Substitutions at the interface between an antibody Fv and a DUF86 protein

The surface that this antibody Fv covers on its target, a DUF86 domain-containing protein from Weissella confusa, is formed by several helices and a connecting loop. It includes a hydrophobic patch, an arginine in the loop and a row of acidic side chains on the following helix.

Target sequence: MGEKLTNRPALSLILQYIDEANRTGEEARNDFAVFVQTATYYNSISMNIMTIGELVAQLSTNLKNLYTDIPWKQIIGMRNYFAHGYRVMTPADIWETYKSDLPALATVVNRILEETDAELLDAIADGRTHA

Starting Fv: VH: QVQLKESGPGLVAPSQSLSITCTVSGFSEPIYKDSWIRQPPGKGLEWLGVINNIGLKRYNSAFLSRLSISKDNSKSQVFLKMNSLQTDDTAIYYCVRTDDDDFDVWGAGTTVTVSS VL: DVLMTQTPLSLPVSLGDQASISCRSSQSLLAYDGNNYLEWYLQKPGQSPQLLIYKASNRASGVPDRFSGSGSGTDFTLKINRVEAEDLGLYYCFQNLQRPYTFGGGTKLEIK

Structure prediction before any mutation:
């Protein structure tokens, strides 16, 4: 399905992929050496981060304008670095995104879901106003 | 070719703040990161932190409380700010760009002396 | 932090000699991809550092083939097959696997 997600489904998927990254990190005992030496952990967390970036890119401009204290462009841009050489995107970058940025994003996403009506989120995503 | 030039204050009193500007000129790739590295006199190199082209920042934890890296893409400038300077912060400060086409481009460095 | 220990601190040579510099890390620099996240830099007198070797054994663009890097895990070596005058200066190893990224203390390659 190539259709654009609305805000509420995208926010829910962001939380789901953060939870997946957390489960992988717990299997690695939240130990950088285990993470960086284990292909399945490294690749799983990397894919989660890339997918989260894609989902954040799908959030509507109107929603992002309601939460201007969030660095949306930085979060979206993280996905672009996975296609580059190791000197631009290192294992430490991926690990610190997982350890620091994903929890901060989860806090923000939960705040949005608590503060904003789910019906309004979907209406904002469609850009529709009923005449 | 990308070229980097650091511009800093030269002499700074203890407990004051340091501000250094790295001006990037020449052809620039869209995906890169800019690192700050310093070299105290007669000592080795020390990595301070990094900012990439979209503003994502990472710092050496030893400096986290007093170091700030930022940038202005419209002026092709990267900034280093360090608070609470002490005499052991005397060093040559370098900015370094890394991208896929070049492995490293270093500025010539700017000397900062912290002295009463 | 990953401690990087270089030996020797000073390496006097005659031009044409082979030179060998050792770098040890307090933790393994080997990642799942089979790469060692270890670099070598040269700082010639009055100049900024320049990259010589990345991923422990790959020469950076423009670096002469008399430079070679080897080693894995925690022990790494830079060799210069026939030292030339332009090779004199300070050599640093550097790890970029684990933050903070750290440099070795340096090795001064100088004329006997």
């Amino acid at each position: 399905m190539g259709e654009k997600l609305t805000n509420r489904p995208a926010l829910s998927l962001i939380l789901q992929y953060i939870d997946e990254a957390n489960r992988t990190g717990e299997e690695a005992r939240n130990d950088f050496a285990v993470f960086v030496q284990t292909a399945t952990y490294y690749n799983s967390i990397s894919m989660n981060i890339m997918t989260i970036g894609e989902l954040v890119a799908q959030l509507s401009t109107n929603l992002k304008n309601l939460y201007t204290d969030i660095p949306w462009k930085q979060i979206i841009g993280m996905r672009n670095y996975f296609a580059h050489g190791y000197r631009v995107m290192t294992p430490a970058d991926i690990w610190e995104t997982y350890k620091s940025d994903l929890p901060a994003l989860a806090t923000v996403v939960n705040r949005i879901l608590e503060e904003t009506d789910a019906e309004l989120l979907d209406a904002i995503a469609d850009g529709r106003t009923h005449a | 070719q990308v070229q980097l030039k650091e511009s800093g204050p030269g002499l700074v009193a203890p407990s004051q703040s340091l501000s250094i500007t790295c001006t990037v000129s020449g052809f620039s790739e869209p995906i890169y990161k800019d690192s700050w590295i310093r070299q105290p006199p007669g000592k080795g190199l020390e990595w301070l932190g990094v900012i990439n082209n979209i503003g994502l920042k990472r710092y050496n934890s030893a400096f986290l409380s007093r170091l700030s890296i930022s940038k202005d893409n419209s002026k092709s400038q990267v900034f280093l700010k360090m608070n609470s300077l002490q005499t052991d912060d005397t060093a040559i400060y370098y900015c370094v760009r890394t991208d896929d086409d070049d492995f490293d481009v270093w500025g010539a460095g700017t000397t900062v002396t912290v002295s009463s | 932090d990953v401690l990087m220990t270089q030996t020797p601190l000073s390496l006097p040579v005659s031009l044409g000699d082979q030179a060998s510099i050792s770098c040890r890390s307090s933790q393994s620099l080997l990642a799942y991809d089979g790469n060692n996240y270890l670099e070598w830099y040269l700082q010639k007198p009055g100049q900024s550092p320049q990259l010589l070797i990345y991923k422990a054994s790959n020469r950076a663009s423009g670096v002469p083939d008399r430079f070679s890097g080897s080693g894995s895990g925690t022990d790494f070596t830079l060799k210069i097959n026939r030292v030339e005058a332009e090779d004199l200066g300070l050599y640093y190893c550097f790890q970029n696997l684990q933050r903070p990224y750290t440099f070795g203390g340096g090795t001064k390659l100088e004329i006997k």

Structures and outcomes alike are computed rather than measured, each effect coming from a comparison of predicted interfaces. Binder residues are marked HC (heavy chain) or LC (light chain), and unmarked residues belong to the target. Numbering is sequential along each chain and follows no antibody scheme. Each step alters the parent sequence, meaning the best design so far, and is judged against it.

1. HC T98I and LC L97F replace a threonine lying against Arg87 and a leucine on the hydrophobic patch of Phe32, Val36 and Pro91. The variant is a comparable predicted binder and is not kept. The isoleucine still meets Arg87, while the phenylalanine covers Phe32 and Val36 but loses Pro91, so the added bulk seems to offer little.

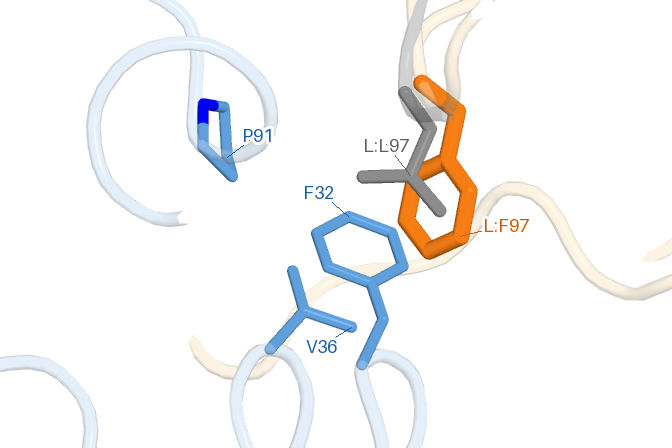
LC L97F beside Phe32, Val36 and Pro91, with the old side chain gray, the new one orange and target residues blue, as in all close-ups. Dashes in these pictures mark polar contacts in a single prediction; the text goes by what most predictions agree on, which may be fewer bonds.

2. HC I54V shortens an isoleucine that touches Gln74, Gly77 and Tyr81 and hydrogen-bonds to Gln74 through its backbone, while HC T98V replaces the threonine at Arg87. The result is a better predicted binder and becomes the parent sequence. HC Val54 retains only Gly77, and HC Val98 has no stable contact, which does not explain the gain. It may arise elsewhere, since HC Lys33 now forms a salt bridge with Asp93 and HC Asp101 hydrogen-bonds to Thr90.

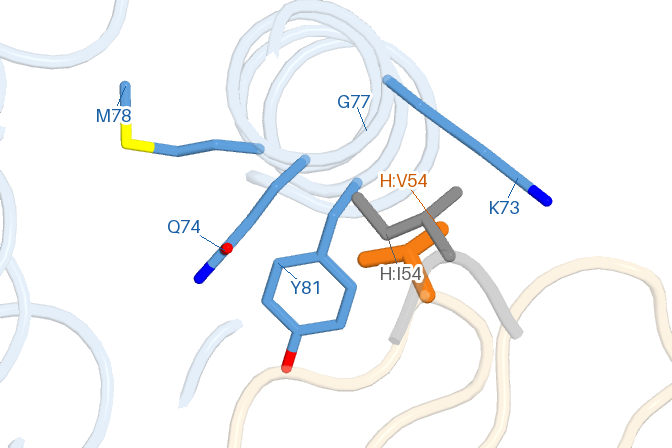
HC I54V with target Gln74, Gly77 and Tyr81.

3. HC R58Y replaces an arginine salt-bridged to Glu96 and Asp101 of the target. LC Y32E replaces a tyrosine that rests on Gln37, Ala39 and Tyr42 and shares a backbone hydrogen bond with Val36. This is a far poorer predicted binder and is discarded. It cannot be placed reliably on the target, so its contacts are unknown. Losing a positive charge at the acidic helix, trading a packed ring for a carboxylate, or both could be responsible.

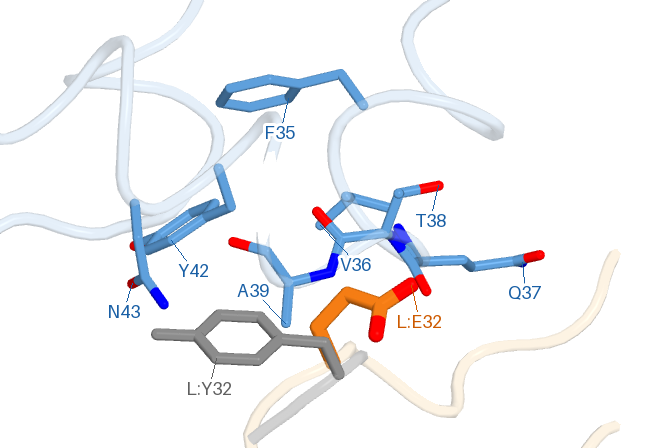
LC Y32E laid onto the parent's pose, near target Val36, Gln37, Ala39 and Tyr42.

4. HC K33N and HC R58Y replace the lysine paired with Asp93 and the arginine paired with Glu96 and Asp101. The variant, a far poorer predicted binder, is dropped. No dependable binding mode emerges. Charge pairing with the acidic helix probably matters, although the cost cannot be divided between the substitutions.

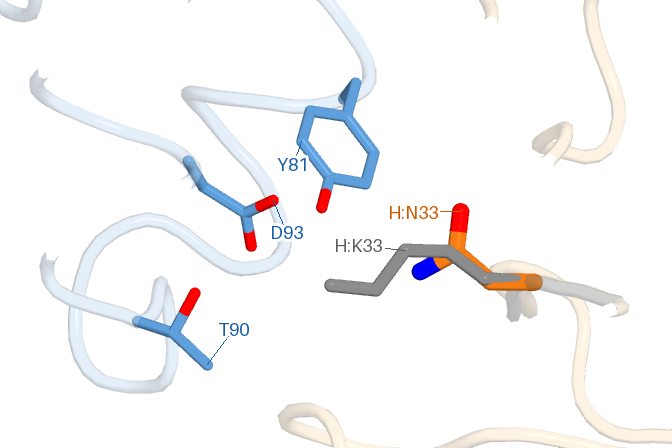
HC K33N laid onto the parent's pose, near target Tyr81, Thr90 and Asp93.

5. HC D100E lengthens an aspartate that grazes Val88 and Thr90. LC R99Q replaces an arginine that lies against Ala92 and Glu96 and forms salt bridges with Asp93 and Glu96. Together they give a much poorer predicted binder, and the parent sequence stands. The modelled orientation is uncertain. The longer acid may fit badly beside the target loop, or glutamine may supply neither the charge nor the packing of arginine.

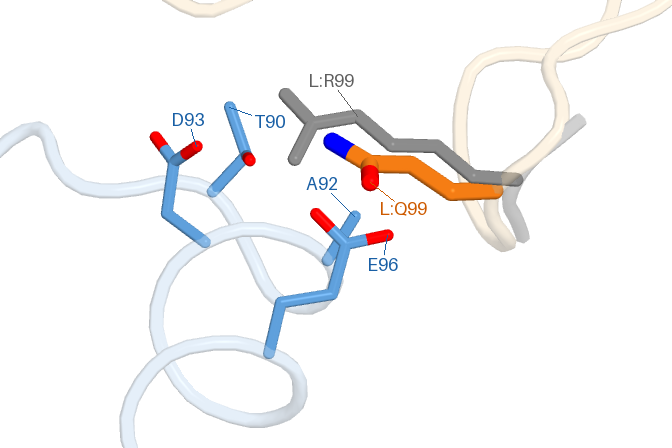
LC R99Q laid onto the parent's pose, near target Ala92, Asp93 and Glu96.

6. LC Y37K and LC L97N replace a tyrosine on Pro91 and the leucine on Phe32, Val36 and Pro91. The design is a far poorer predicted binder and is set aside. Its position on the target is unresolved, but a charged side chain and a small polar one are plausibly ill suited to covering a nonpolar surface.

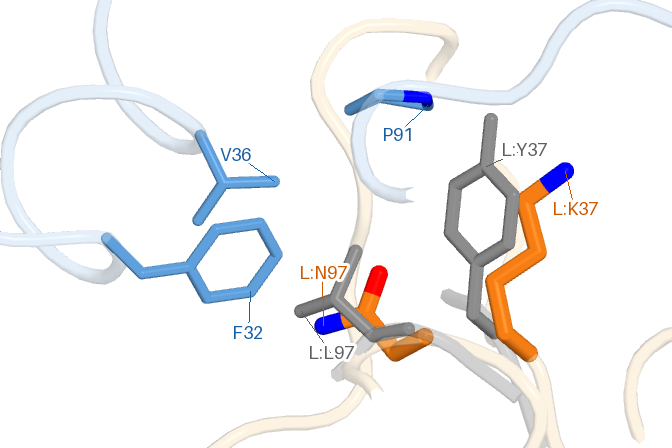
LC L97N and LC Y37K with target Phe32, Val36 and Pro91.

7. LC A31L enlarges an alanine that only brushes Val36, and LC L97I changes the branching of the leucine on the same patch. This pair makes a better predicted binder and is carried forward. LC Leu31 reaches Val36, Tyr42 and Pro91. LC Ile97 gives up Val36, keeps Phe32 and Pro91, and gains a backbone hydrogen bond with Ala92. Fuller burial of the patch is a likely reason, perhaps aided by a new salt bridge from HC Asp99 to Arg87.

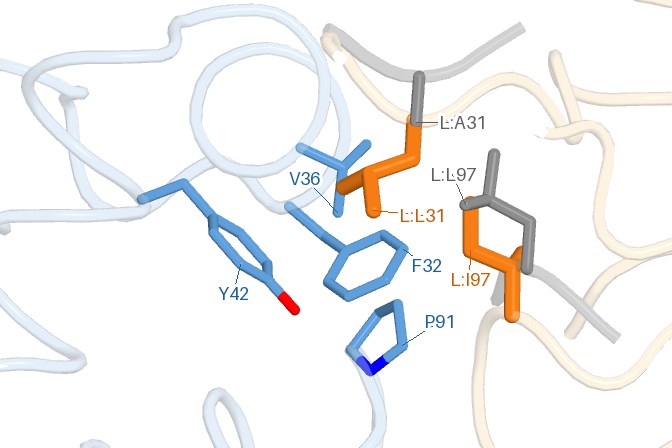
LC L97I and LC A31L with target Phe32, Val36, Tyr42 and Pro91.

8. LC N96Y replaces an asparagine with no stable contact, and LC R99L replaces the arginine that meets Ala92, Asp93 and Glu96. The variant is a better predicted binder and becomes the parent sequence. LC Tyr96 lies against Tyr86 and Arg87 and hydrogen-bonds to Tyr86, while LC Leu99 preserves the packing on Ala92 and Glu96. The arginine's salt bridges are thus dispensable here, possibly because nonpolar contact and the new ring compensate.

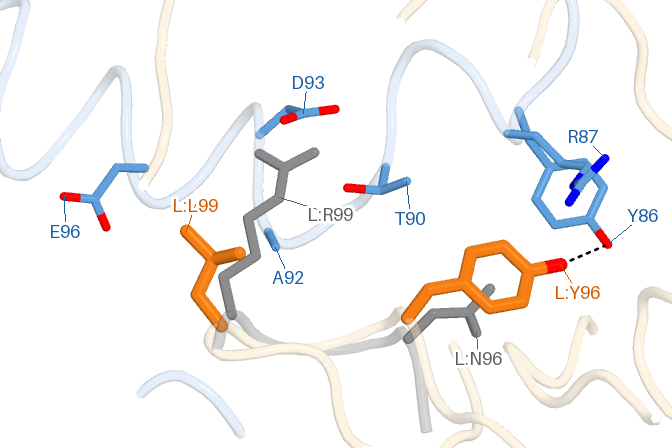
LC R99L and LC N96Y with target Tyr86, Arg87, Ala92, Asp93 and Glu96.

9. HC G55S alters a glycine at the edge of Gln74. HC D101Y replaces an aspartate that touches Gly85 and Tyr86 and hydrogen-bonds to the backbone of Tyr86 and Arg87. The outcome is a similar predicted binder, which is not retained. HC Ser55 makes a backbone hydrogen bond to Gln74, whereas HC Tyr101 finds no lasting partner, so gains and losses may cancel.

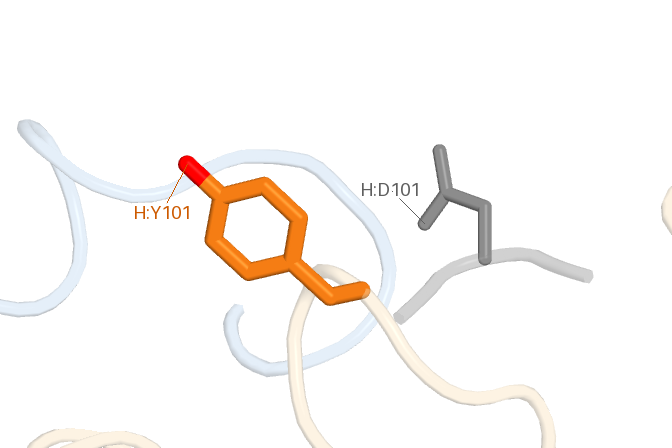
HC D101Y, with the old binder laid onto the new pose and no target residue close enough to draw.

10. HC L56A trims a leucine on Met78, and LC I97W enlarges the isoleucine that contacts Phe32, Pro91 and Ala92. This variant is a poorer predicted binder and is discarded. The alanine scarcely reaches Gln74. The tryptophan covers Phe32, Val36 and Pro91 but lacks the backbone bond to Ala92, and HC Arg58 loses a hydrogen bond to Thr97. Either lost heavy-chain packing or displacement by the large ring could account for the decline.

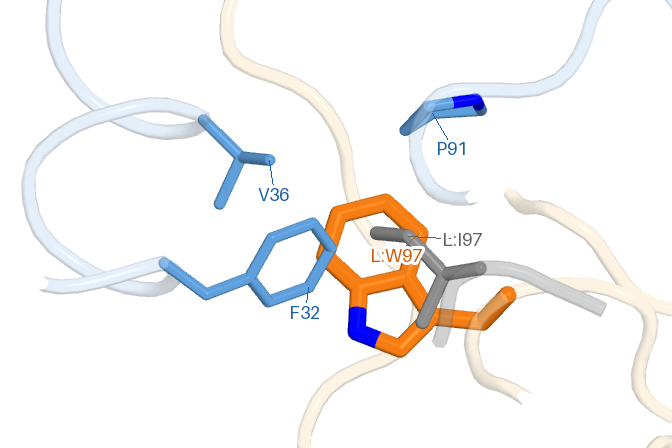
LC I97W with target Phe32, Val36 and Pro91.

11. HC I31S replaces an isoleucine on Tyr81 and His84, and LC Y101L replaces a tyrosine that touches Ala92 and hydrogen-bonds to Thr90. As a predicted binder the variant is about equal to the parent sequence, which stays. The serine touches and hydrogen-bonds to His84, while the leucine makes no consistent contact. The new bond may offset the losses, or neither position may contribute much.

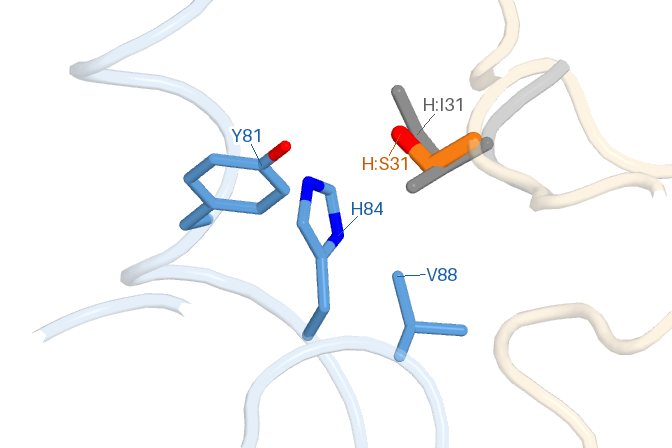
HC I31S with target Tyr81, His84 and Val88.

12. HC Y32F alters a tyrosine with no stable contact. LC Y32R replaces the tyrosine that rests on Gln37, Ala39 and Tyr42 and hydrogen-bonds to Val36 and Asn43. A far poorer predicted binder results and is dropped. HC Phe32 remains unengaged. LC Arg32 lies along Gln37, Thr38 and Ala39 and bonds to the Gln37 backbone, but loses Val36, Tyr42 and Asn43. Nearby packing on Phe32 and Pro91 also thins, making the light-chain substitution the likelier cause.

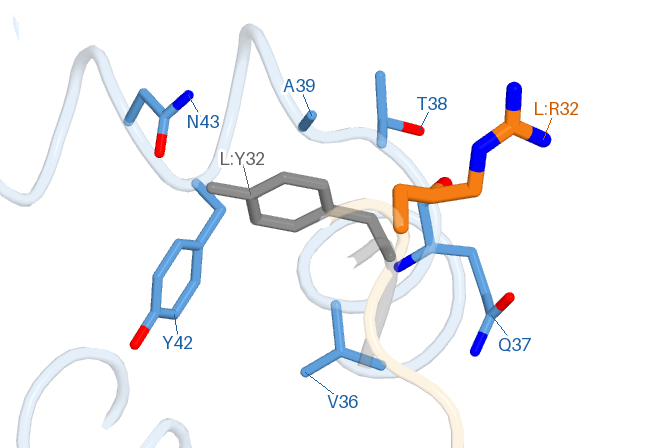
LC Y32R with target Val36, Gln37, Thr38, Ala39, Tyr42 and Asn43.

13. HC V54T makes the valine on Gln74 polar, and LC Y32F removes the hydroxyl from the tyrosine bonded to Asn43. The variant is a comparable predicted binder and is not adopted. The threonine only skims Lys73, Gln74 and Gly77. The phenylalanine loses the Asn43 bond but keeps the ring contacts and the backbone bond to Val36, suggesting that the ring matters more than its hydroxyl.

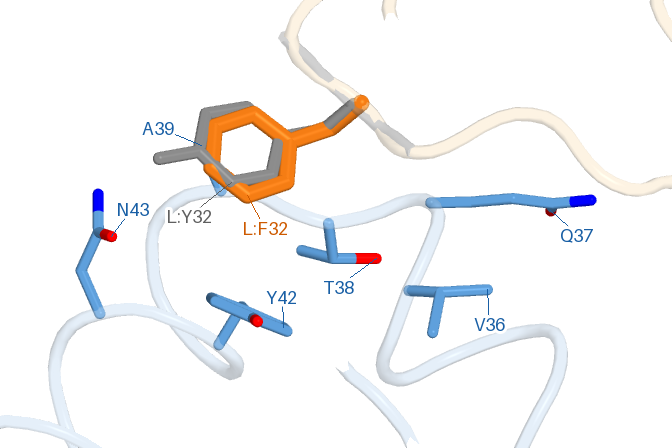
LC Y32F with target Val36, Gln37, Ala39, Tyr42 and Asn43.

14. HC N53D replaces an asparagine that touches and hydrogen-bonds to Tyr81, and LC S28V replaces a serine just reaching Gln37. They yield a similar predicted binder, leaving the parent sequence in place. The aspartate engages Tyr81 in the same way and the valine stays peripheral, which probably explains the lack of effect.

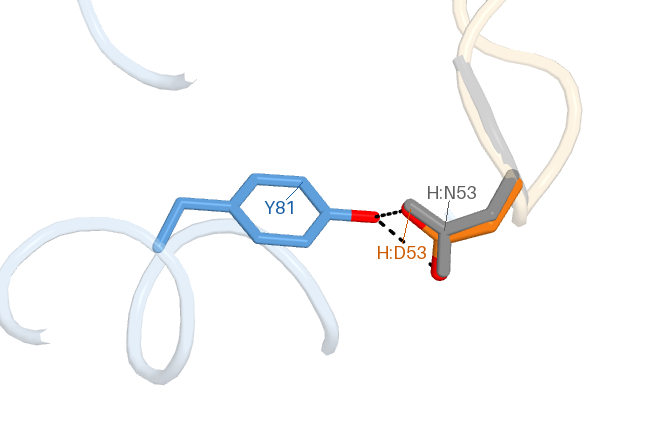
HC N53D with target Tyr81.

15. HC L56K replaces the leucine on Met78, and HC D102E lengthens an aspartate with no stable contact. The design is a better predicted binder, and both substitutions are kept. HC Lys56 lies against Gln74 and forms a salt bridge with target Asp101. HC Glu102 meets Gly85 and Tyr86, hydrogen-bonding to the Tyr86 backbone and, through its own backbone, to Arg87. Greater reach toward polar partners may help at either site, despite contacts lost at Tyr81.

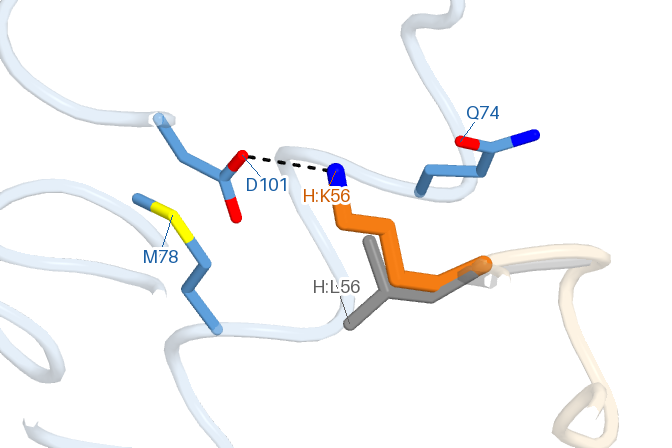
HC L56K with target Gln74, Met78 and Asp101.

16. HC V54P replaces the valine now on Lys73 and Gln74, and LC L99F replaces the leucine on Ala92 and Glu96. This is a roughly equivalent predicted binder and is not kept. The proline moves to Tyr81, and the phenylalanine adds Asp93 to the leucine's contacts. These gains may be balanced by HC Glu102 losing its bond to Arg87 and LC Tyr101 leaving Ala92.

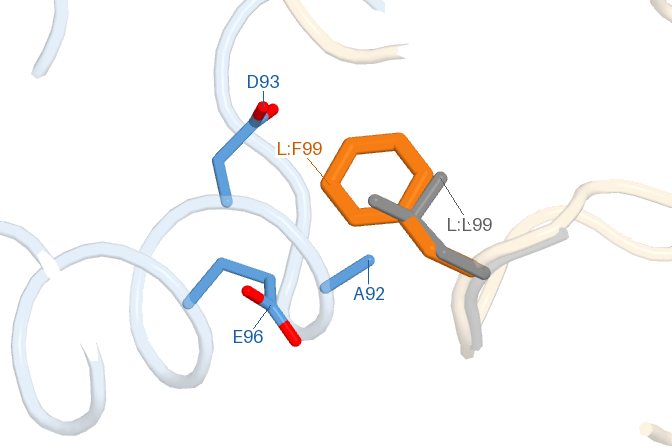
LC L99F with target Ala92, Asp93 and Glu96.

17. HC I31V shortens the isoleucine on His84, and LC I97L restores leucine at the position contacting Phe32, Pro91 and Ala92. The variant is a comparable predicted binder, so the parent sequence stands. The valine still meets His84, and the leucine keeps the isoleucine's contacts while adding Val36. The backbone bond to Ala92 therefore appears not to require isoleucine.

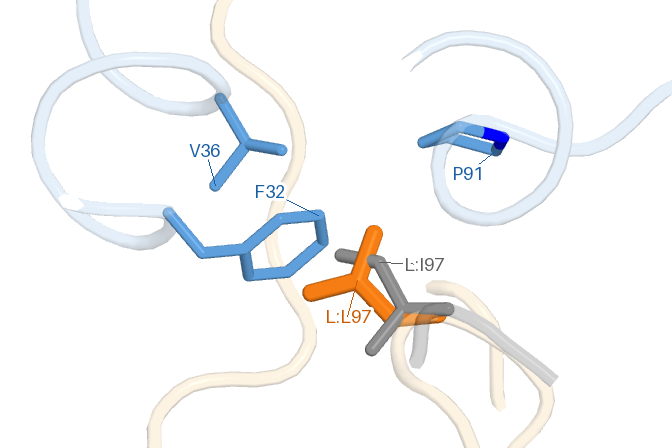
LC I97L with target Phe32, Val36 and Pro91.

The best design overall comes from step 15 and is a far better predicted binder than the starting Fv, with a confidently modelled interface. It carries HC I54V, L56K, T98V and D102E, together with LC A31L, N96Y, L97I and R99L.

Final Fv: VH: QVQLKESGPGLVAPSQSLSITCTVSGFSEPIYKDSWIRQPPGKGLEWLGVINNVGKKRYNSAFLSRLSISKDNSKSQVFLKMNSLQTDDTAIYYCVRVDDDEFDVWGAGTTVTVSS VL: DVLMTQTPLSLPVSLGDQASISCRSSQSLLLYDGNNYLEWYLQKPGQSPQLLIYKASNRASGVPDRFSGSGSGTDFTLKINRVEAEDLGLYYCFQYIQLPYTFGGGTKLEIK

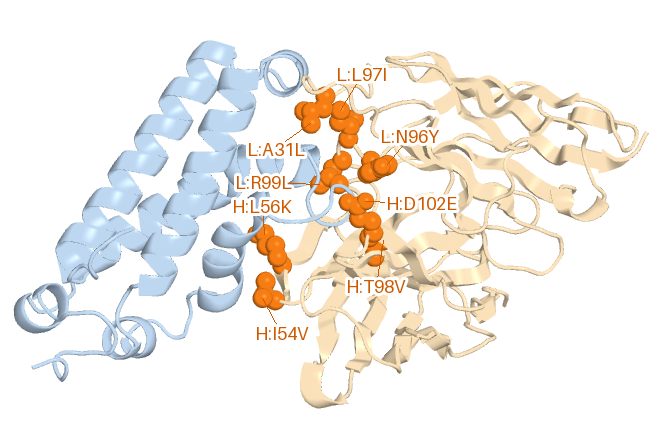
The whole final complex, with the target pale blue, the binder pale orange and side chains that differ from the start as orange spheres.

Because substitutions come in pairs, the preferences of single positions remain inferences. Over Phe32, Val36, Tyr42 and Pro91, the predictions favor a nonpolar cover: leucine at LC 31, tyrosine or phenylalanine at LC 32, the original tyrosine at LC 37, and isoleucine or leucine at LC 97. Along the acidic helix bearing Asp93, Glu96 and Asp101, they favor positive side chains at HC 33, HC 56 and HC 58, while LC 99 can be hydrophobic. At the loop around Tyr86 and Arg87, they favor tyrosine at LC 96 and glutamate at HC 102. In the final model HC Asp100 also bonds to His84 and Gly85, and HC Asp104 and LC Glu39 pair with Arg87.

The predictions tolerate the changes tried at HC 31, HC 53, HC 54 and LC 28. They disfavor designs that put a charge at LC 32, place polar side chains on the hydrophobic patch or trade HC Arg58 for tyrosine, as well as the pairings of HC D100E with LC R99Q and of HC L56A with LC I97W.